Scientist: The target is an MqsR family toxin from a type II toxin-antitoxin system of Gemmatimonadota: MGLRDVRVLLVDALESGRYQHQARQAQSEKNLLATEEISAAEVVALLHRCRGSEYSTSPLHFDPATTCHVFRPVQRGERWYIKAYFLSNDAVFISVHRAEH

The starting binder is a nanobody of 124 residues: EVQLVESGGGVVQPGGSLRLSCAASGFTFGFGLMYWYRQAAGIERELIASIYYLGTANYADSVKGRFTISRDNSENTMYLQMNSLRAEDTGLYYCVKRNAVGIVGGRPRFIYHWGQGTLVTVSS

Predicted complex (target, then binder):
Amino acid sequence: MGLRDVRVLLVDALESGRYQHQARQAQSEKNLLATEEISAAEVVALLHRCRGSEYSTSPLHFDPATTCHVFRPVQRGERWYIKAYFLSNDAVFISVHRAEH
Amino acid sequence: EVQLVESGGGVVQPGGSLRLSCAASGFTFGFGLMYWYRQAAGIERELIASIYYLGTANYADSVKGRFTISRDNSENTMYLQMNSLRAEDTGLYYCVKRNAVGIVGGRPRFIYHWGQGTLVTVSS
Repeated sequence: MGLRDVRVLLVDALESGRYQHQARQAQSEKNLLATEEISAAEVVALLHRCRGSEYSTSPLHFDPATTCHVFRPVQRGERWYIKAYFLSNDAVFISVHRAEH
Repeated sequence: EVQLVESGGGVVQPGGSLRLSCAASGFTFGFGLMYWYRQAAGIERELIASIYYLGTANYADSVKGRFTISRDNSENTMYLQMNSLRAEDTGLYYCVKRNAVGIVGGRPRFIYHWGQGTLVTVSS
């Protein structure tokens, strides 16, 4: 699964409301989608700006058999950090925030 | 602490235009949703427009197509462009900012900061 396939699945999850957020206090402060400061449509737009070199994967910390997908797109000179994994029918967002350069 | 100051209100004839501004002072504007509310005499406050950090906007039906909300995050400023003004648009216009203060039970919790308001009078 590459960027294009993962983006399609994640965009579909966002547009259909099939997503939730990782339940950690520190991550909630860095998840602007969870705080409703950024809309799902705005996250979709950020994902479409993500280039191949700005996409990577990592194992989920507490379940390494699960793959996290990391997106670092740039919009208007601001780099973003989006990290998510899939659980059954839902996307689970860990991070949605502005990254430092 | 966030301080919000509205400006740009005044008296205008029906069909005229006004541009309201809201400036944040003290600390950074942040990522929170921003809103314009209005209140006519004897009526409860009405939410008329809202805008997300990246510019997605929503409007009440009563102003849709006539009003445009925008924000300039680098200048800590929000605007309301009001066109085709009508007598029923007369009222006190408030700038409002929503801040997330935590998540409880999986749901975000918010506090709201209100400006003092700027008066718009539309009279023939």

Where do they meet?

Colleague: All structures and binding effects here are inferred by computation, not observed in experiments. Numbering runs sequentially along each chain, with no antibody scheme.

The site centres on the target's stretch from Leu32 to Leu46, where a loop carrying Glu36, Glu37, Ile38 and Ser39 joins two helical segments. Its Glu78, Trp80 and Arg98 lie nearby. The binder's CDR2 gathers around target Glu42, CDR3 covers target Thr35 and Glu36, and Phe31 of CDR1 rests against target Leu32, Glu37 and Arg98.

Scientist: Does serine in place of Ile103 make this nanobody a better binder?

Colleague: No, it's predicted to be no different. This CDR3 isoleucine only grazes target Ala34, and serine finds no lasting partner, so there is probably little to lose. Binder Tyr53 gains contact with target Ile38, to no evident benefit. The starting design remains the current lead.

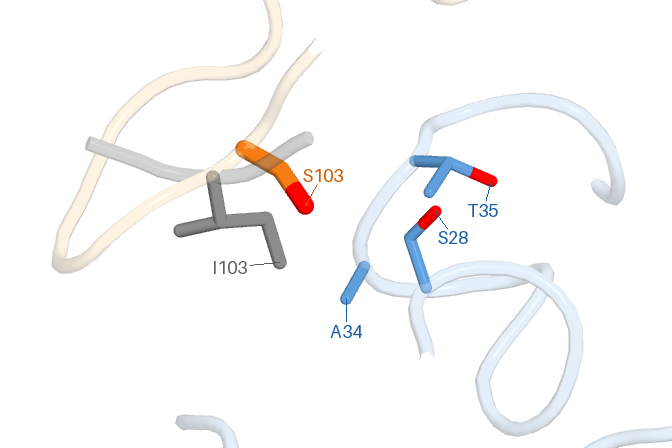
Serine (orange) in place of Ile103 (gray), with target Ser28, Ala34 and Thr35 in blue. Each close-up shows one of several predicted models, with close polar atoms joined by dashes; the text follows the consensus of the predictions, so the two can differ.

Scientist: Is glutamine in place of Ala100 an improvement over the current lead?

Colleague: No, it's modelled as on par, so alanine stays. Its methyl group, in CDR3, sits against target Thr35, whereas the longer glutamine only skims Thr35 and Glu37. Gains and losses elsewhere may cancel: CDR2 adds contacts with target Ile38, while the losses include the salt bridge from the binder's own Arg98 to target Glu36.

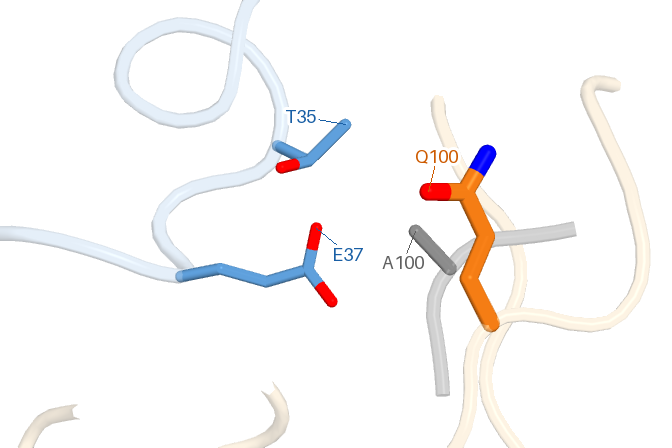
Glutamine in place of Ala100, with target Thr35 and Glu37.

Scientist: What do aspartate in place of Thr56 and alanine in place of Ile103 together do to the strength of the complex?

Colleague: They strengthen it in the prediction, and both enter the current lead. In CDR2, aspartate trades threonine's side-chain hydrogen bond to target Glu42 for one to target Ser39, whose hydroxyl is a natural donor for a carboxylate. The backbone bond and packing with Glu42 persist. Binder Ala103 merely brushes target Arg24. Because the substitutions arrive together, neither can take the credit alone.

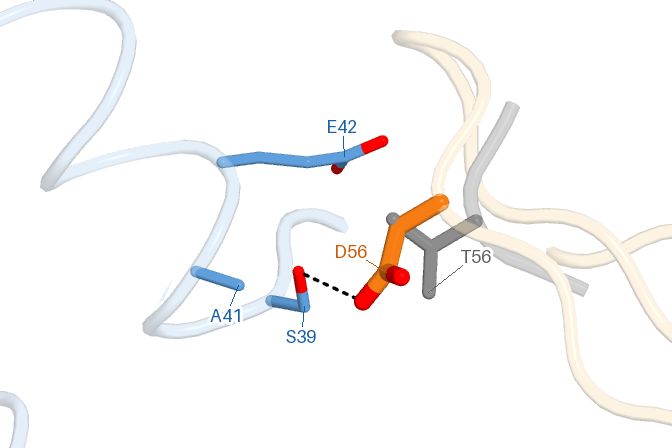
Aspartate in place of Thr56, with target Ser39, Ala41 and Glu42.

Scientist: With phenylalanine in place of Ala103, is binding increased, decreased or unchanged?

Colleague: Predicted binding is increased. Where alanine hardly reaches the target, the ring lies against its Ala26, Ala34 and Thr35. Each offers a methyl group, so burying a small nonpolar patch is a likely reason. Phe103 is carried forward.

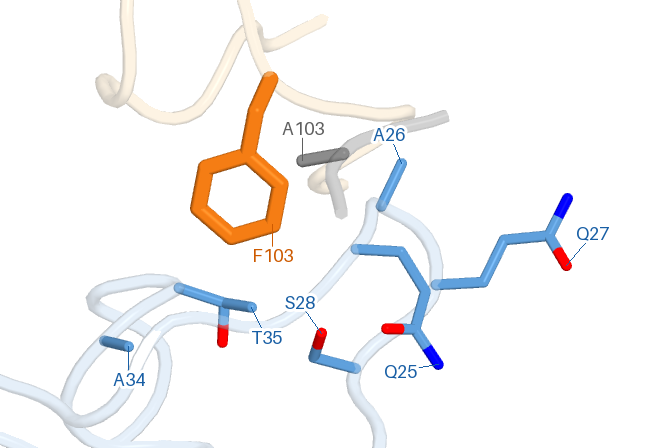
Phenylalanine in place of Ala103, with target Gln25 to Ser28, Ala34 and Thr35.

Scientist: Does leucine in place of Asp56 make it a better binder?

Colleague: No, a far worse one by prediction, with no dependable placement on the target. Leucine's side chain cannot make aspartate's hydrogen bond to target Ser39, and it would put hydrocarbon beside the charged Glu42. That suggests a polar position, though there are no new contacts to check this against.

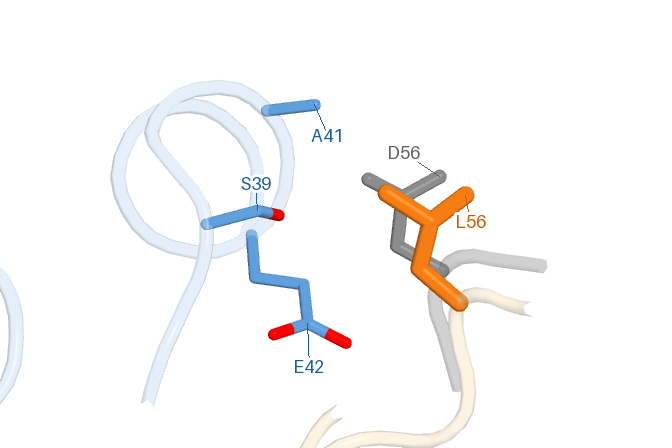
Leucine in place of Asp56, with target Ser39, Ala41 and Glu42.

Scientist: Is the variant with serine in place of Pro108 an improvement?

Colleague: No, it's computed to be a long way backward. This CDR3 proline nestles against target Thr35 and Glu36. Serine exchanges that for a hydrogen bond to the backbone of target Ala34, and CDR2's contacts shift too. The new bond apparently cannot make up for the ring's packing, or perhaps for the stiffness it gives the loop.

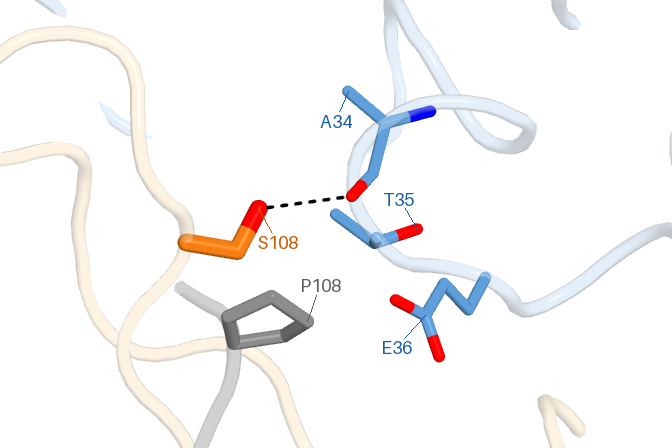
Serine in place of Pro108, with target Ala34, Thr35 and Glu36.

Scientist: What does aspartate in place of Gly102 do to the complex?

Colleague: It's predicted to weaken it. The CDR3 glycine has no settled contact, and aspartate gains a salt bridge to target Arg24. However, among other rearrangements, binder Pro108 loses its packing with target Glu36, and binder Leu54 with target Ile38. Forming the bridge may cost a better fit elsewhere, so glycine stays.

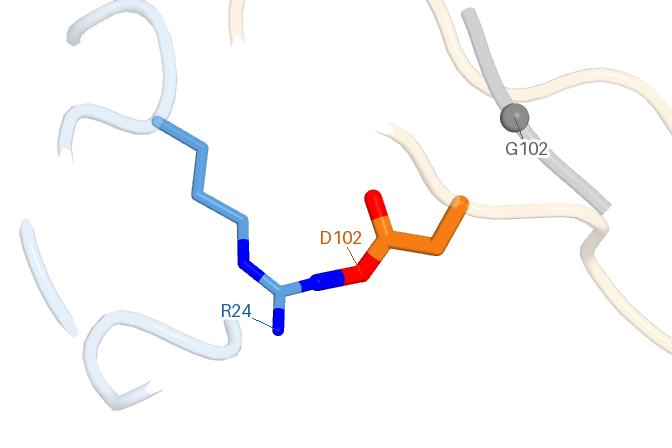
Aspartate in place of Gly102, with target Arg24 and the old binder laid onto the new pose.

Scientist: How would you classify the effect of tyrosine in place of Gly32?

Colleague: Expected binding is sharply decreased, and no reliable bound arrangement emerges. This CDR1 glycine lies just within reach of target Glu37. There may be no room for a large ring, or the loop may need a backbone shape that glycine adopts most easily.

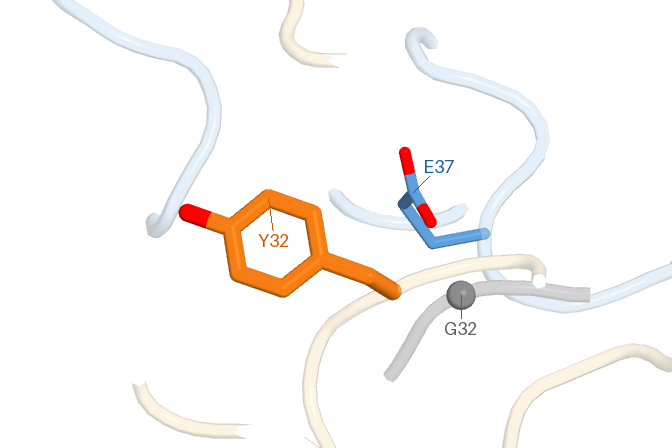
Tyrosine in place of Gly32, with target Glu37.

Scientist: Does arginine in place of Asp56 give a better binder?

Colleague: No, the prediction is a much worse one, without a trustworthy pose. A positive charge might look attractive beside target Glu42, but aspartate meets that residue through its backbone and close packing, while its short side chain bonds to target Ser39. Arginine is probably too long to fit that arrangement.

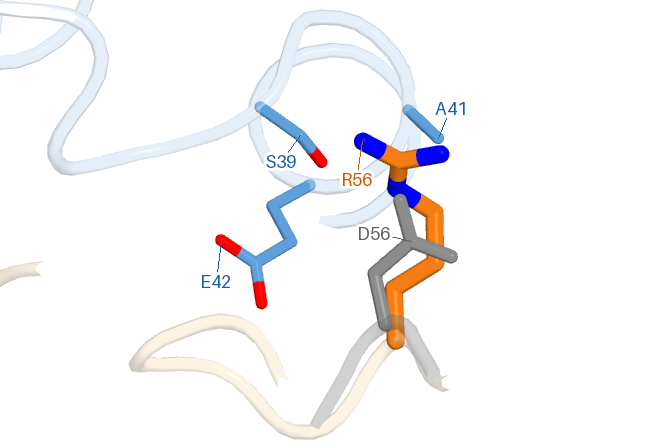
Arginine in place of Asp56, laid onto the earlier design's pose, with target Ser39, Ala41 and Glu42.

Scientist: Is valine in place of Leu54 an improvement over the current lead?

Colleague: No, it's a large predicted setback, and the binder's position becomes uncertain. From CDR2, leucine reaches target Ile38, Leu46 and Trp80, and also leans on target Glu42, to which its backbone is hydrogen-bonded. Valine is hydrophobic too, but it is shorter and branches nearer the backbone, so it probably cannot fill that space.

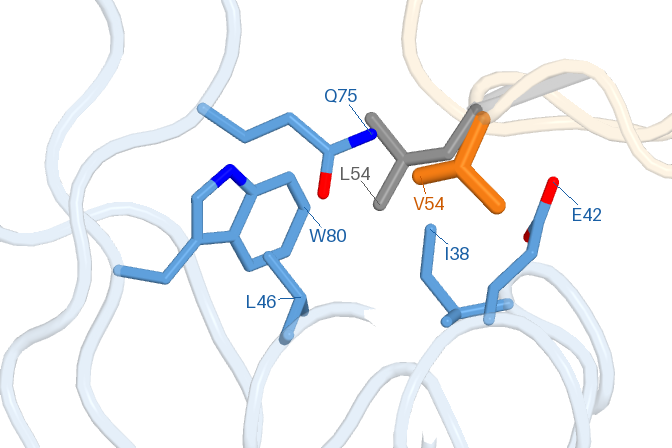
Valine in place of Leu54, laid onto the earlier design's pose, with target Ile38, Glu42, Leu46, Gln75 and Trp80.

Scientist: What does serine in place of Tyr52 do to the strength of the complex?

Colleague: It greatly weakens the modelled complex, leaving no convincing pose. This CDR2 tyrosine spreads across target Glu37, Ile38, Ser39 and Glu42, in the middle of the site. Serine keeps a hydroxyl but lacks the broad ring that presumably supplies this coverage.

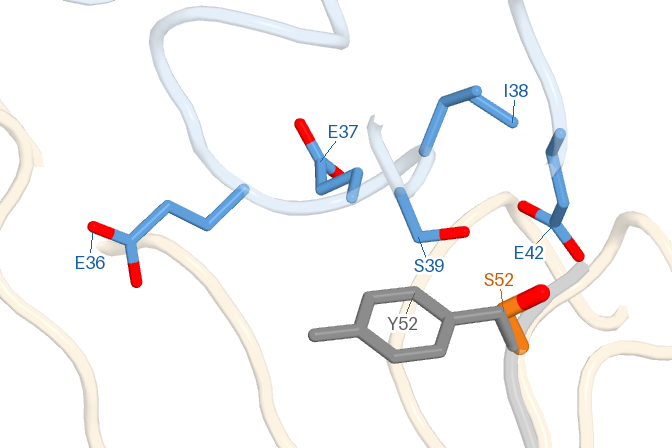
Serine in place of Tyr52, laid onto the earlier design's pose, with target Glu36 to Ser39 and Glu42.

Scientist: Does tryptophan in place of Phe103 leave binding increased, decreased or unchanged?

Colleague: Decreased, and heavily so in the prediction. Tryptophan still meets target Ala34 and Thr35 but gives up Ala26, while binder Pro108 and Phe110 both lose their packing with target Glu36. The larger ring may push CDR3 out of position, which suggests that being aromatic is not enough here.

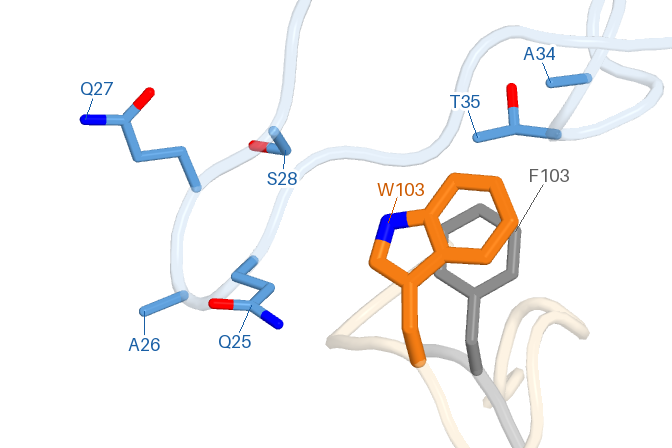
Tryptophan in place of Phe103, with target Gln25 to Ser28, Ala34 and Thr35.

Scientist: Does threonine in place of Tyr52 make a better binder?

Colleague: No, it's expected to be far worse, and it cannot be placed with any certainty. Threonine has a methyl group more than serine, yet is still too small to span target Glu37, Ile38, Ser39 and Glu42 as tyrosine does. Both steps point to the ring's importance.

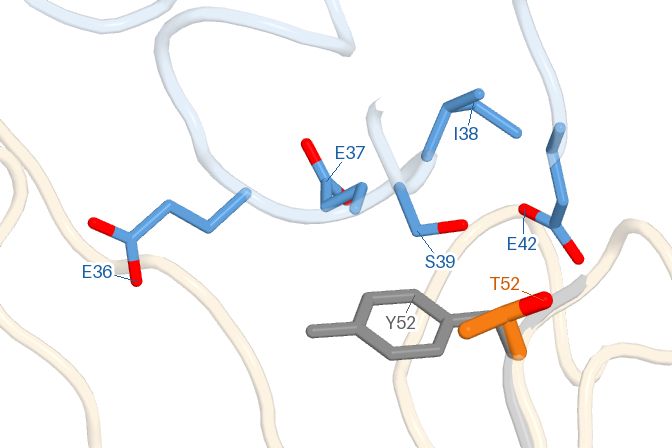
Threonine in place of Tyr52, laid onto the earlier design's pose, with target Glu36 to Ser39 and Glu42.

Scientist: Is glycine in place of Phe103 an improvement?

Colleague: No, it's a predicted step backward. The ring's contacts with target Ala26, Ala34 and Thr35 disappear, and binder Pro108 slips off target Glu36. The penalty is smaller than with tryptophan, so leaving this patch bare may cost less than crowding it.

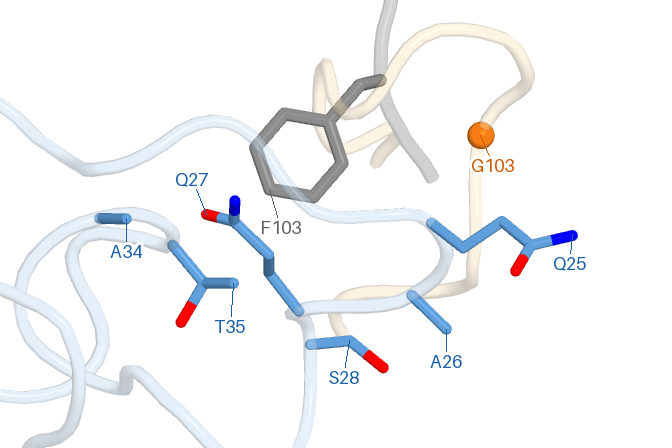
Glycine in place of Phe103, with target Gln25 to Ser28, Ala34 and Thr35.

Scientist: What do proline in place of Asp56 and asparagine in place of Phe103 do to the complex?

Colleague: They're computed to weaken it severely, and no credible pose remains. Proline has no backbone NH to offer target Glu42 and no side-chain acceptor for target Ser39. Asparagine would put a polar amide where phenylalanine covers methyl groups. Either could hurt, and this step cannot separate them. The current lead keeps Asp56 and Phe103.

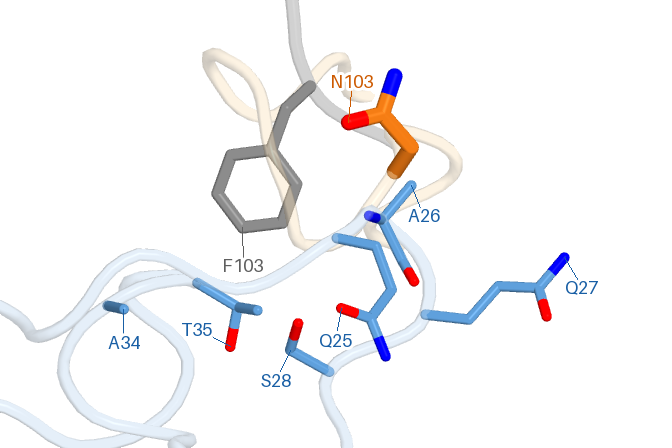
Asparagine in place of Phe103, laid onto the earlier design's pose, with target Gln25 to Ser28, Ala34 and Thr35.

Scientist: How would you classify binding with proline in place of Leu33?

Colleague: Increased, according to the prediction, so Pro33 joins the current lead. The CDR1 leucine makes no consistent contact, and proline only lightly meets target Glu36 and Glu37. Binder Ala100 gains target Glu37 as a neighbour, while binder Leu54 loses target Ile38. These small shifts don't clearly explain the gain, though proline may hold CDR1 in a suitable shape.

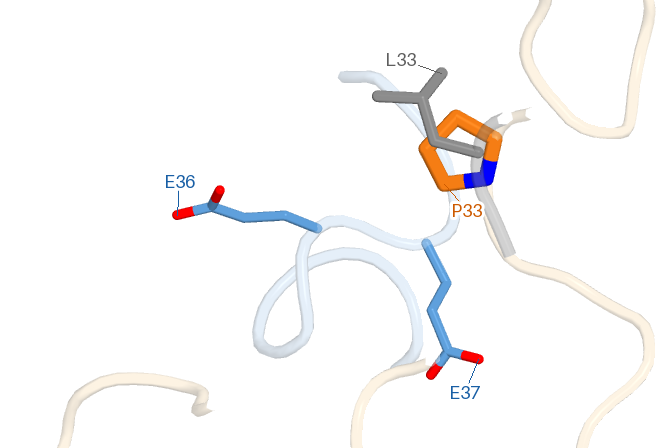
Proline in place of Leu33, with target Glu36 and Glu37.

Scientist: Does asparagine in place of Gly55 make this a better binder?

Colleague: No, a far worse one as modelled. Both residues make the CDR2 backbone hydrogen bond to target Glu42, and the only loss is binder Ala100's contact with target Glu37. That hardly accounts for so large a drop. Possibly the turn is strained without glycine, which is retained.

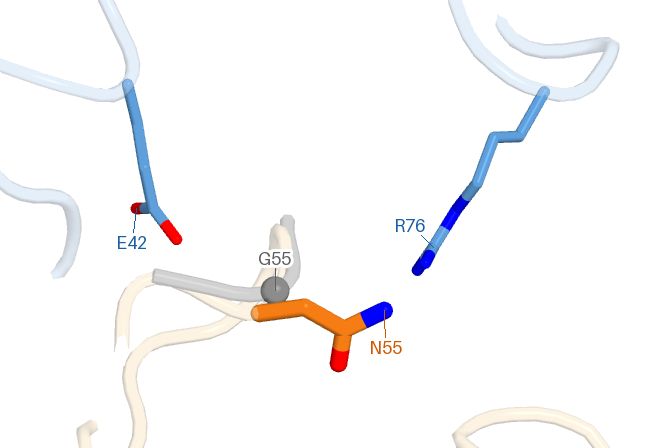
Asparagine in place of Gly55, with target Glu42 and Arg76.

Scientist: Is histidine in place of Phe110 an improvement over the current lead?

Colleague: Yes, a predicted improvement, and it is kept. This CDR3 phenylalanine rests against target Glu36. Histidine preserves that contact and adds a hydrogen bond to the backbone of target Thr35. A flat ring with polar nitrogens plausibly suits this polar surface better than a hydrocarbon one.

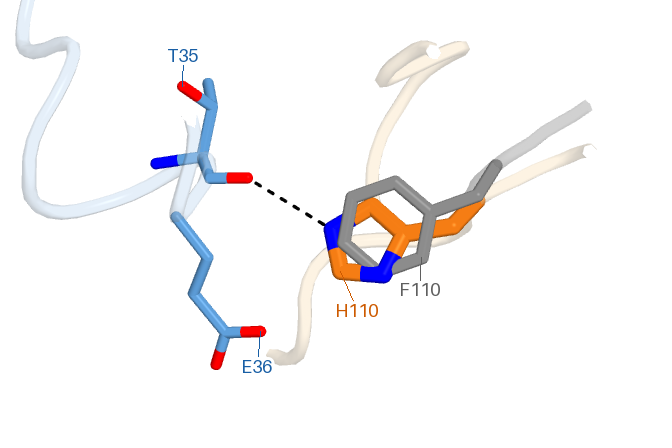
Histidine in place of Phe110, with target Thr35 and Glu36.

Scientist: Which design ranks highest overall?

Colleague: The one with proline in place of Leu33, aspartate in place of Thr56, phenylalanine in place of Ile103 and histidine in place of Phe110. It is predicted to bind far better than the start, and its interface is modelled with confidence.

Its sequence is: EVQLVESGGGVVQPGGSLRLSCAASGFTFGFGPMYWYRQAAGIERELIASIYYLGDANYADSVKGRFTISRDNSENTMYLQMNSLRAEDTGLYYCVKRNAVGFVGGRPRHIYHWGQGTLVTVSS

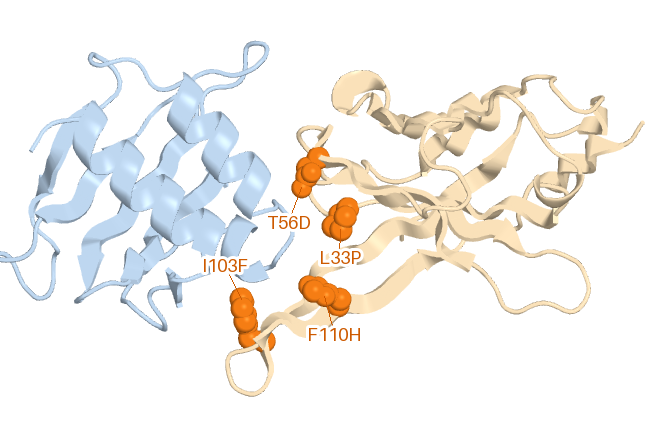
The whole final complex, with the target pale blue, the binder pale orange and the side chains that differ from the start as orange spheres.

Scientist: So what does this target want from a binder?

Colleague: The predictions favor a closely fitted CDR2 around target Glu42. That means Tyr52's broad ring across the target's loop, Leu54's hydrophobic reach toward target Leu46 and Trp80, glycine at 55, and a short hydrogen-bonding side chain at 56, such as aspartate facing target Ser39. The binder's backbone at 54, 55 and 56 supplies the hydrogen bonds to Glu42.

In CDR3, they favor Phe103 over target Ala34 and Thr35, with Pro108 and the polar ring of His110 at target Thr35 and Glu36. Alanine suffices at 100. In CDR1, they favor glycine at 32 followed by proline. Binder Phe31 and Tyr53 both meet target Trp80, and binder Arg98 bonds to the backbone of target Glu36, but no step tests those three.

They disfavor shrinking binder positions 52 or 54, putting leucine or arginine at 56, and swapping Phe103 for tryptophan or glycine. The replacements tried for the glycines at 32, 55 and 102 and for Pro108 also lower predicted binding, even where they add a hydrogen bond or salt bridge. A new polar contact seems most useful here when the existing packing survives.